Antibody side chains at the surface of a molybdenum cofactor biosynthesis protein

The surface covered by the binder was a patchwork of strands, helices and loops, with hydrophobic side chains lying among acidic and basic ones. It belonged to a bacterial molybdenum cofactor biosynthesis protein, and the binder was an antibody Fv. All structures and effects of sequence changes described here were inferred by computational prediction, and none was measured.

Target sequence: MKIIKLEWRRLTQGGKTCDRCSDTGWEVRRAASELRKLGWEVLLEEIPLDEESLDQSNIILINGVPIEEILPGAQKSESCCASCGEMLGAPVMCRTVQYNGTTHEAIPASMIMEAAALCKEEFSE

Starting Fv: VH: EVQLVESGGGLVQPGGSLRLSCAASGFSIKVYQMHWVRQAPGKGLEWVASILPIVDRTSYADSVKGRFTISADTSKNTAYLQMNSLRAEDTAVYYCARYDYDDKGYWGQGTLVTVSS VL: DIQMTQSPSSLSASVGDRVTITCRASQSIFYSLAWYQQKPGKAPKLLIYSAYKLESGVPSRFSGSRSGTDFTLTISSLQPEDFATYYCQQALTRPLTFGQGTKVEIK

The predicted pose of the binder on its target:
């Protein structure tokens, strides 16, 4: 059985998260479901962050490794984030991922599944 | 405690070869970006190569492509830099470094490579 | 490749002075910038990572900040042990690139 640790970190304030993180949350849960259908054991961990950790918001880690380090040619980037700006009361730049010529503010499940498939060694006891 | 110990430096003639080792302890190199960074005497810092062992992805500075090969042996928790076709401008202290996803770097103390006739 | 332009190349200062060193990235690097201190014969020592986060054991007189692609290292009150060369380093993309360094000397 293939075992994988899937970790998603997102900024929260008062129990709420921003729009792009909410969208990523749906994609993360969908990816976990699809991997389980393929016979994987998925250990999903959703970690809330405070505003001092904004730079880590919307990070997805597979076995402790960010997906942009796993996906060939992927790179972290940033864009102006209106919903986080409203939540924090100040203009902010939020983390995005560039991959295959596209800037992703919300991380699609297909990227998460691709990254999982690229890892050479499954998590095992 | 994270530790990185470089070894394998020394004196070598131009055109020669040398293999550097970076023995890691306190963590598994498999899931971290491992790097070699060098500093020529009296000069600034220059990135040389990196490897992410879990996907076996390597990258090289243009100045060393085709001559240097970075590798990792996760069973020995050790990264390597095979240096071939050495030139005088490769003379430097070579540092091994681990980088975390928040760009926090952990560095060894370095090993000196001298390329001279 | 991302170029890191560091200024000044050197400066002279007295103990107690406020020192500011700047580094400009040729393109956006998010918060992926670190500051290092290096003394002769020693490995670089991490001071600041993620542009503003202080490494464990580093005195609070050191601080980092970001404005767009401009990054600043500030020493609020220079101490005798702070005379060294300082480097910025971007870690967003390979090749990882460093500023050319700033040598801080005693006046």
């Amino acid at each position: 059985m293939k075992i994988i640790k899937l970790e998603w970190r997102r900024l929260t304030q008062g129990g709420k998260t921003c729009d792009r993180c909410s969208d990523t949350g749906w994609e993360v849960r969908r990816a976990a479901s699809e991997l389980r259908k393929l016979g994987w054991e998925v250990l999903l961990e959703e970690i809330p962050l405070d505003e001092e950790s904004l730079d880590q918001s919307n990070i997805i880690l597979i076995n402790g490794v960010p997906i942009e380090e796993i996906l060939p040619g992927a790179q972290k980037s940033e864009s102006c984030c209106a919903s986080c700006g409203e939540m924090l009361g100040a203009p902010v730049m939020c983390r995005t991922v560039q991959y295959n010529g596209t800037t992703h503010e919300a991380i699609p499940a297909s990227m998460i599944m691709e990254a999982a498939a690229l890892c050479k060694e499954e998590f095992s006891e | 405690e994270v530790q990185l110990v470089e070894s394998g430096g020394g004196l070598v003639q131009p055109g020669g070869s040398l293999r550097l080792s970076c023995a890691a302890s306190g963590f598994s190199i498999k899931v971290y970006q491992m790097h070699w960074v060098r500093q020529a005497p009296g000069k600034g810092l220059e990135w040389v190569a990196s490897i992410l062992p879990i996907v076996d992805r390597t990258s090289y500075a243009d100045s060393v492509k085709g001559r240097f090969t970075i590798s990792a042996d996760t069973s020995k928790n050790t990264a390597y830099l095979q240096m071939n076709s050495l030139r005088a401008e490769d003379t430097a202290v070579y540092y091994c470094a681990r980088y975390d996803y928040d760009d926090k770097g952990y560095w060894g103390q370095g090993t000196l490579v001298t390329v001279s006739s | 490749d991302i170029q890191m332009t560091q200024s000044p190349s050197s400066l002279s200062a007295s103990v107690g002075d406020r020192v500011t060193i700047t580094c400009r990235a040729s393109q956006s690097i998010f918060y992926s910038l670190a500051w290092y201190q290096q003394k002769p014969g020693k490995a670089p020592k991490l001071l600041i990572y993620s542009a503003y986060k202080l490494e464990s054991g580093v005195p609070s007189r050191f601080s980092g900040s970001r404005s767009g692609t401009d990054f600043t290292l500030t020493i609020s009150s220079l101490q005798p042990e702070d005379f060294a060369t300082y480097y910025c380093q971007q870690a967003l993309t390979r090749p990882l690139t460093f500023g050319q360094g700033t040598k801080v000397e005693i006046k």

Heavy- and light-chain residues carry the prefixes H: and L: and are numbered sequentially along each chain, while target residues have no prefix. Each round was built on the best design so far, the parent, and compared with it.

Round 1 changed V to W at position H:55 in CDR-H2 and S to Q at position L:32 in CDR-L1. The variant was predicted to bind far worse and was set aside. In the parent, H:V55 rested against L118 and L:S32 hydrogen-bonded to K76. Larger side chains may have crowded either site, but the variant could not be placed reliably on the target.

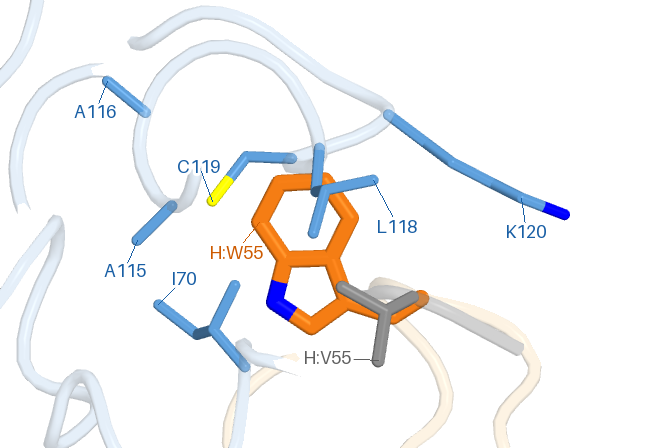
V to W at position H:55, overlaid on the parent's pose near I70, L118 and K120, with the old side chain gray, the new one orange and target residues blue. Only one of the repeated predictions is pictured each time, with dashes for its possible hydrogen bonds; the description keeps to bonds found in a majority of the models.

Round 2 combined Y to Q at position H:101 in CDR-H3 with S to T at position L:28 in CDR-L1, and was computed to be strongly unfavorable. H:Y101 had lain against I59, L61 and P66, hydrogen-bonding to R9 and, through its backbone, to K76. L:S28 had hydrogen-bonded to E78. Glutamine lacks the flat ring and threonine adds a branch, but with no dependable model of the complex, neither could be singled out.

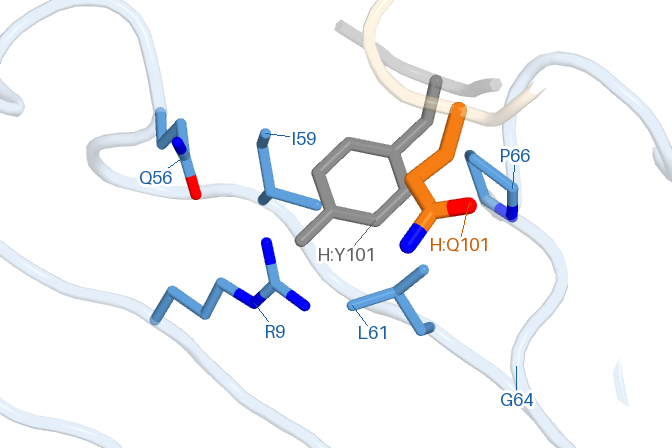
Y to Q at position H:101, with R9, I59, L61 and P66.

In round 3, I to L at position H:54 in CDR-H2 accompanied Y to S at position H:101. Predicted binding was about the same, and the parent stayed. H:L54 retained the contact with C119 and the backbone hydrogen bond to K120, and also reached V65 and I70. H:S101 kept only P66, while H:V31 lost V65. Added hydrophobic contact in CDR-H2 may have offset these losses; in this pairing, at least, the tyrosine was dispensable.

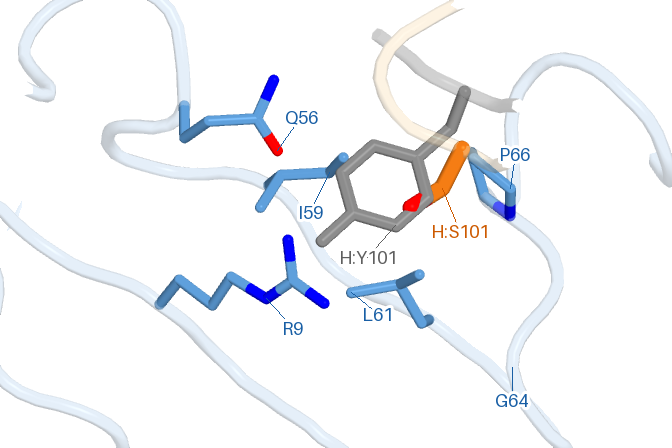
Y to S at position H:101, with R9, I59, L61 and P66.

Round 4 altered CDR-L2, with S to Y at position L:50 and Y to W at position L:52. The pair was computed to be roughly neutral and was not kept. L:Y50 pressed against D55, which serine had only grazed, but L:W52, lacking a hydroxyl, gave up the hydrogen bonds to D55 and the E52 backbone. Elsewhere, H:K30 bonded to S124, and H:Y101 exchanged R9, I59 and L61 for V65 and E69. The gains and losses apparently balanced.

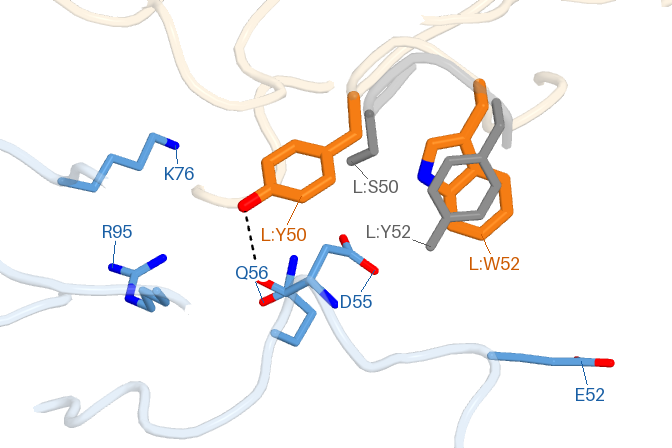
S to Y at position L:50 and Y to W at position L:52, with E52, D55 and Q56.

Round 5 introduced S to Y at position L:28 and S to F at position L:32, which together were expected to hurt badly. The serines had offered compact hydroxyls to E78 and K76, and no credible binding arrangement emerged with rings in their place. As in round 1, L:32 had grown, suggesting limited room beside K76, although its effect was never isolated.

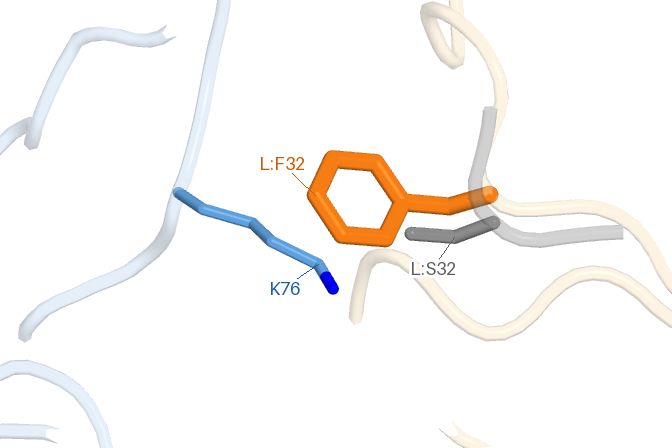
S to F at position L:32, overlaid on the parent's pose beside K76.

Round 6 paired Q to S at position H:33 in CDR-H1 with P to Y at position H:53 in CDR-H2. This design was predicted to bind better and became the parent. The proline had made no lasting contact, whereas H:Y53 lay against K120, whose long aliphatic stem suits an aromatic ring. H:S33 gave up a marginal contact with E69, and L:R94 formed a salt bridge there, perhaps using the vacated space. H:V55 also gained I70, while H:R57 lost P72. Either swap could have supplied the benefit.

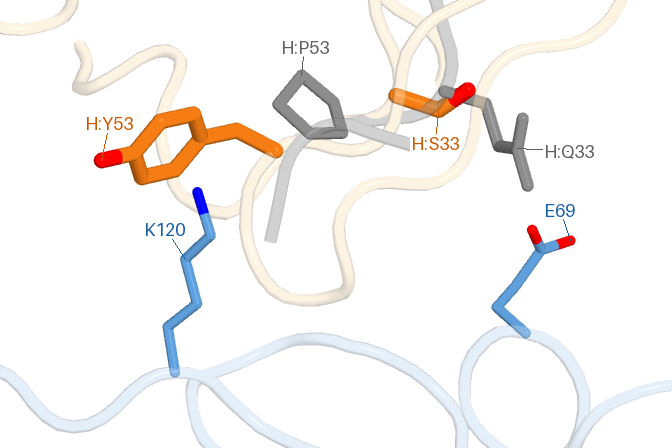
P to Y at position H:53 and Q to S at position H:33, with E69 and K120.

Round 7 tested R to W at position H:57 in CDR-H2 with D to S at position H:102 in CDR-H3. Binding was predicted to be much worse, and both were dropped. H:R57 had hydrogen-bonded to the backbone of E69 and I70, whereas H:D102 only brushed Q56. The complex was too uncertain to interpret, but losing the arginine seemed the likelier cause, since tryptophan cannot reproduce its array of donors.

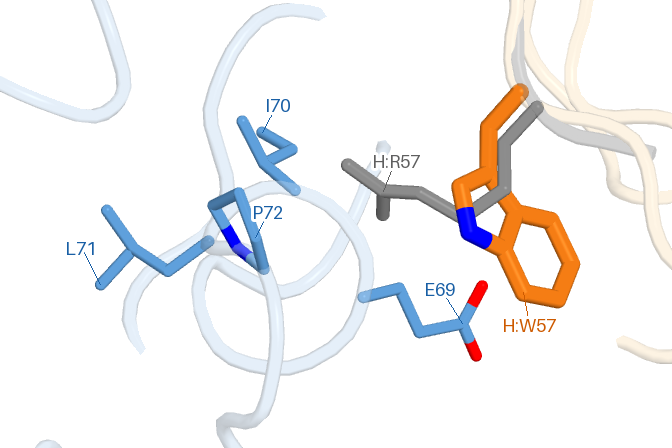
R to W at position H:57, with E69, I70 and P72.

Round 8 made two conservative swaps, I to V at position H:54 and Y to F at position H:101. The combination was computed to be unfavorable. H:V54 kept the backbone bond to K120 but touched F123 in place of C119, and H:Y53 picked up E122. H:F101 lost the hydrogen bond to R9 and left I59 and L61, lying instead on V65, P66 and E69. Because serine had been tolerated at H:101 alongside leucine at H:54, the shorter side chain at H:54 may have mattered as much as the missing hydroxyl.

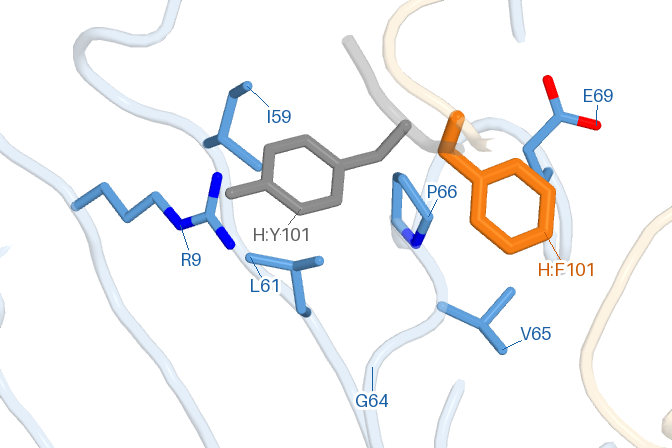
Y to F at position H:101, with R9, I59, L61, V65, P66 and E69.

Round 9 changed D to N at position H:102 and Y to D at position L:31 in CDR-L1, a pair expected to hurt. H:N102 only skimmed D55 and Q56. L:Y31 had rested on D55, but L:D31 made no persistent contact, plausibly because the two carboxylates repelled. The L:S28 bond to E78 and the L:F30 contact with R95 also disappeared, and small packing gains elsewhere did not appear to compensate.

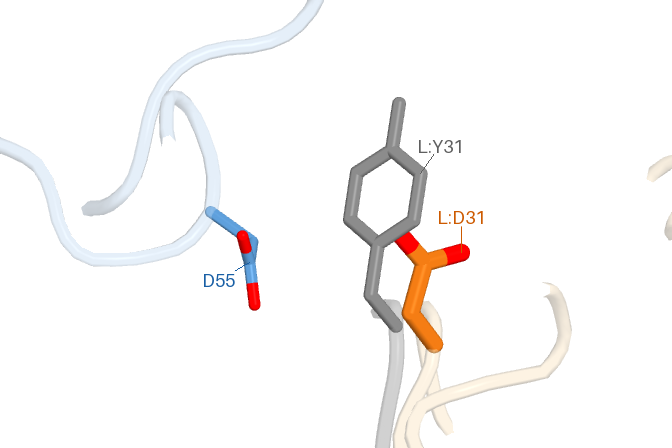
Y to D at position L:31, with D55.

In round 10, D to H at position H:102 came with F to D at position L:30 in CDR-L1. The result was computed to be highly unfavorable. L:F30 had spread across D55, K76, E78 and R95, so aspartate would have put another negative charge near two acids. This remained an inference, as no trustworthy structure resulted and the histidine beside Q56 could also have contributed.

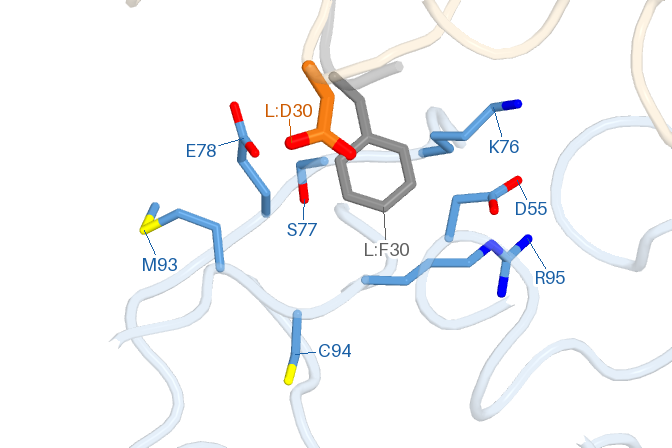
F to D at position L:30, overlaid on the parent's pose among D55, K76, E78 and R95.

Round 11 changed L to G at position H:52 and R to K at position H:57, both in CDR-H2. The variant was predicted to bind far worse. Glycine removed the side chain covering V65 and E69 and would have loosened the loop. Lysine kept the charge but lacked the broad guanidinium group that had engaged the E69 and I70 backbone. No well-defined complex was obtained to distinguish these explanations.

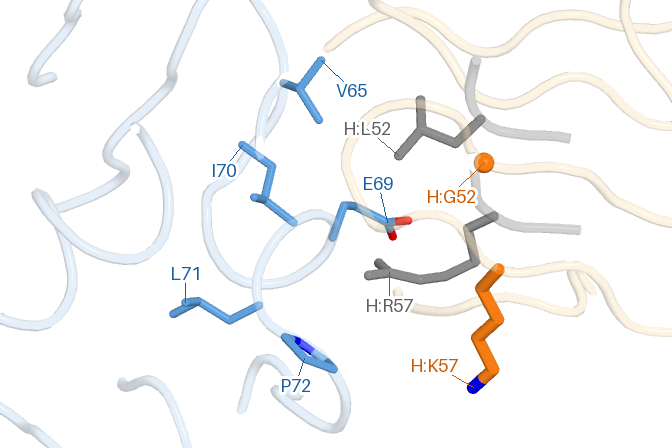
R to K at position H:57 and L to G at position H:52, overlaid on the parent's pose near V65, E69 and I70.

Round 12 combined D to L at position H:102 with K to R at position L:53 in CDR-L2. These swaps were expected to help, and both were carried forward. H:L102 settled against Q56, which aspartate had scarcely reached. L:R53 preserved the salt bridge to D55 and added hydrogen bonds to S53 and the E52 backbone, while H:I54 gained V65 and L:Y52 packed against D55. Removing an acid and adding donors both plausibly suited this acidic patch.

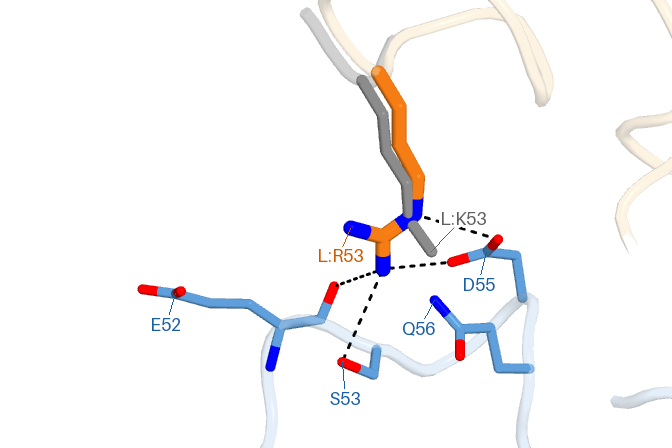
K to R at position L:53, with E52, S53 and D55.

Round 13 brought V to Y at position H:55 and R to Q at position L:53. This variant was predicted to bind worse, so the parent remained. L:Q53 still hydrogen-bonded to D55 and the E52 backbone but lost the salt bridge and the bond to S53. H:Y55 kept I70 and traded L118 for V65 and C119. The Fv shifted, separating H:L52 from V65 and E69, and H:Y53 from K120. As in round 1, a ring at H:55 may have been too bulky.

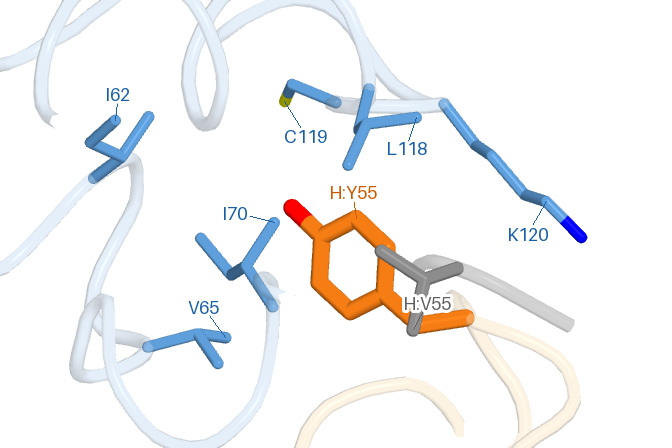
V to Y at position H:55, with V65, I70, L118 and C119.

Round 14 changed V to N at position H:31 in CDR-H1 and F to V at position L:30. The pair was computed to be favorable and was retained. Valine at H:31 had only grazed N63, G64 and V65, whereas the amide of H:N31 hydrogen-bonded to the N63 backbone. L:V30 sat on S77 and E78, giving up D55 and R95, and L:Y31 gained a bond to the D55 backbone. L:Y52 lost its E52 bond and its packing on D55, and L:R53 lost S53. The contacts alone did not explain the net gain, but a ring at L:30 was evidently unnecessary.

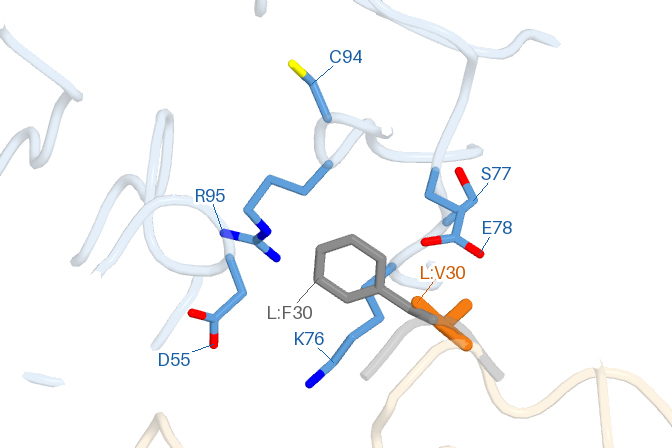
F to V at position L:30, with D55, S77, E78 and R95.

This design, carrying the swaps from rounds 6, 12 and 14, was the best overall. It had a confidently modelled interface and was predicted to bind far better than the starting Fv.

Final Fv: VH: EVQLVESGGGLVQPGGSLRLSCAASGFSIKNYSMHWVRQAPGKGLEWVASILYIVDRTSYADSVKGRFTISADTSKNTAYLQMNSLRAEDTAVYYCARYDYLDKGYWGQGTLVTVSS VL: DIQMTQSPSSLSASVGDRVTITCRASQSIVYSLAWYQQKPGKAPKLLIYSAYRLESGVPSRFSGSRSGTDFTLTISSLQPEDFATYYCQQALTRPLTFGQGTKVEIK

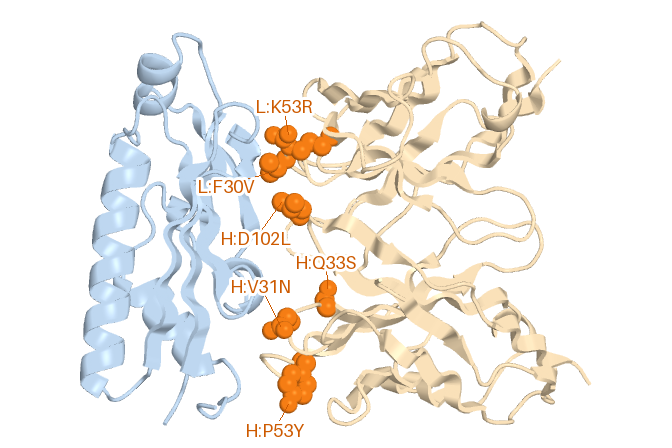
The whole final complex, with the target pale blue, the binder pale orange and side chains differing from the start as orange spheres.

Since swaps always came in pairs, the preferences of individual positions remained inferences. On the heavy chain, the predictions favored aliphatic residues at H:52, H:54 and H:55 over V65, C119 and L118, with H:Y53 and H:D56 meeting the stem and charge of K120. They favored H:R57 and H:N31 as partners for exposed target backbone, a small residue at H:33, and leucine at H:102 against Q56. H:Y101 covered R9, I59, L61 and P66, though it was replaceable in one pairing.

Around the light chain, the predictions favored complementary charge: arginines at L:53, L:66 and L:94 faced D55, E78 and E69, while the heavy chain's H:D103 paired with K76 despite lying near E69. L:S32 at K76, L:Y31 at D55, L:L92 at Q75 and K76, and a compact hydrophobe at L:30 completed the interface. The predictions argued against acids at L:30 or L:31, aromatic bulk at H:55, larger residues at L:28 or L:32, and giving up the arginine at H:57 or the positive charge at L:53.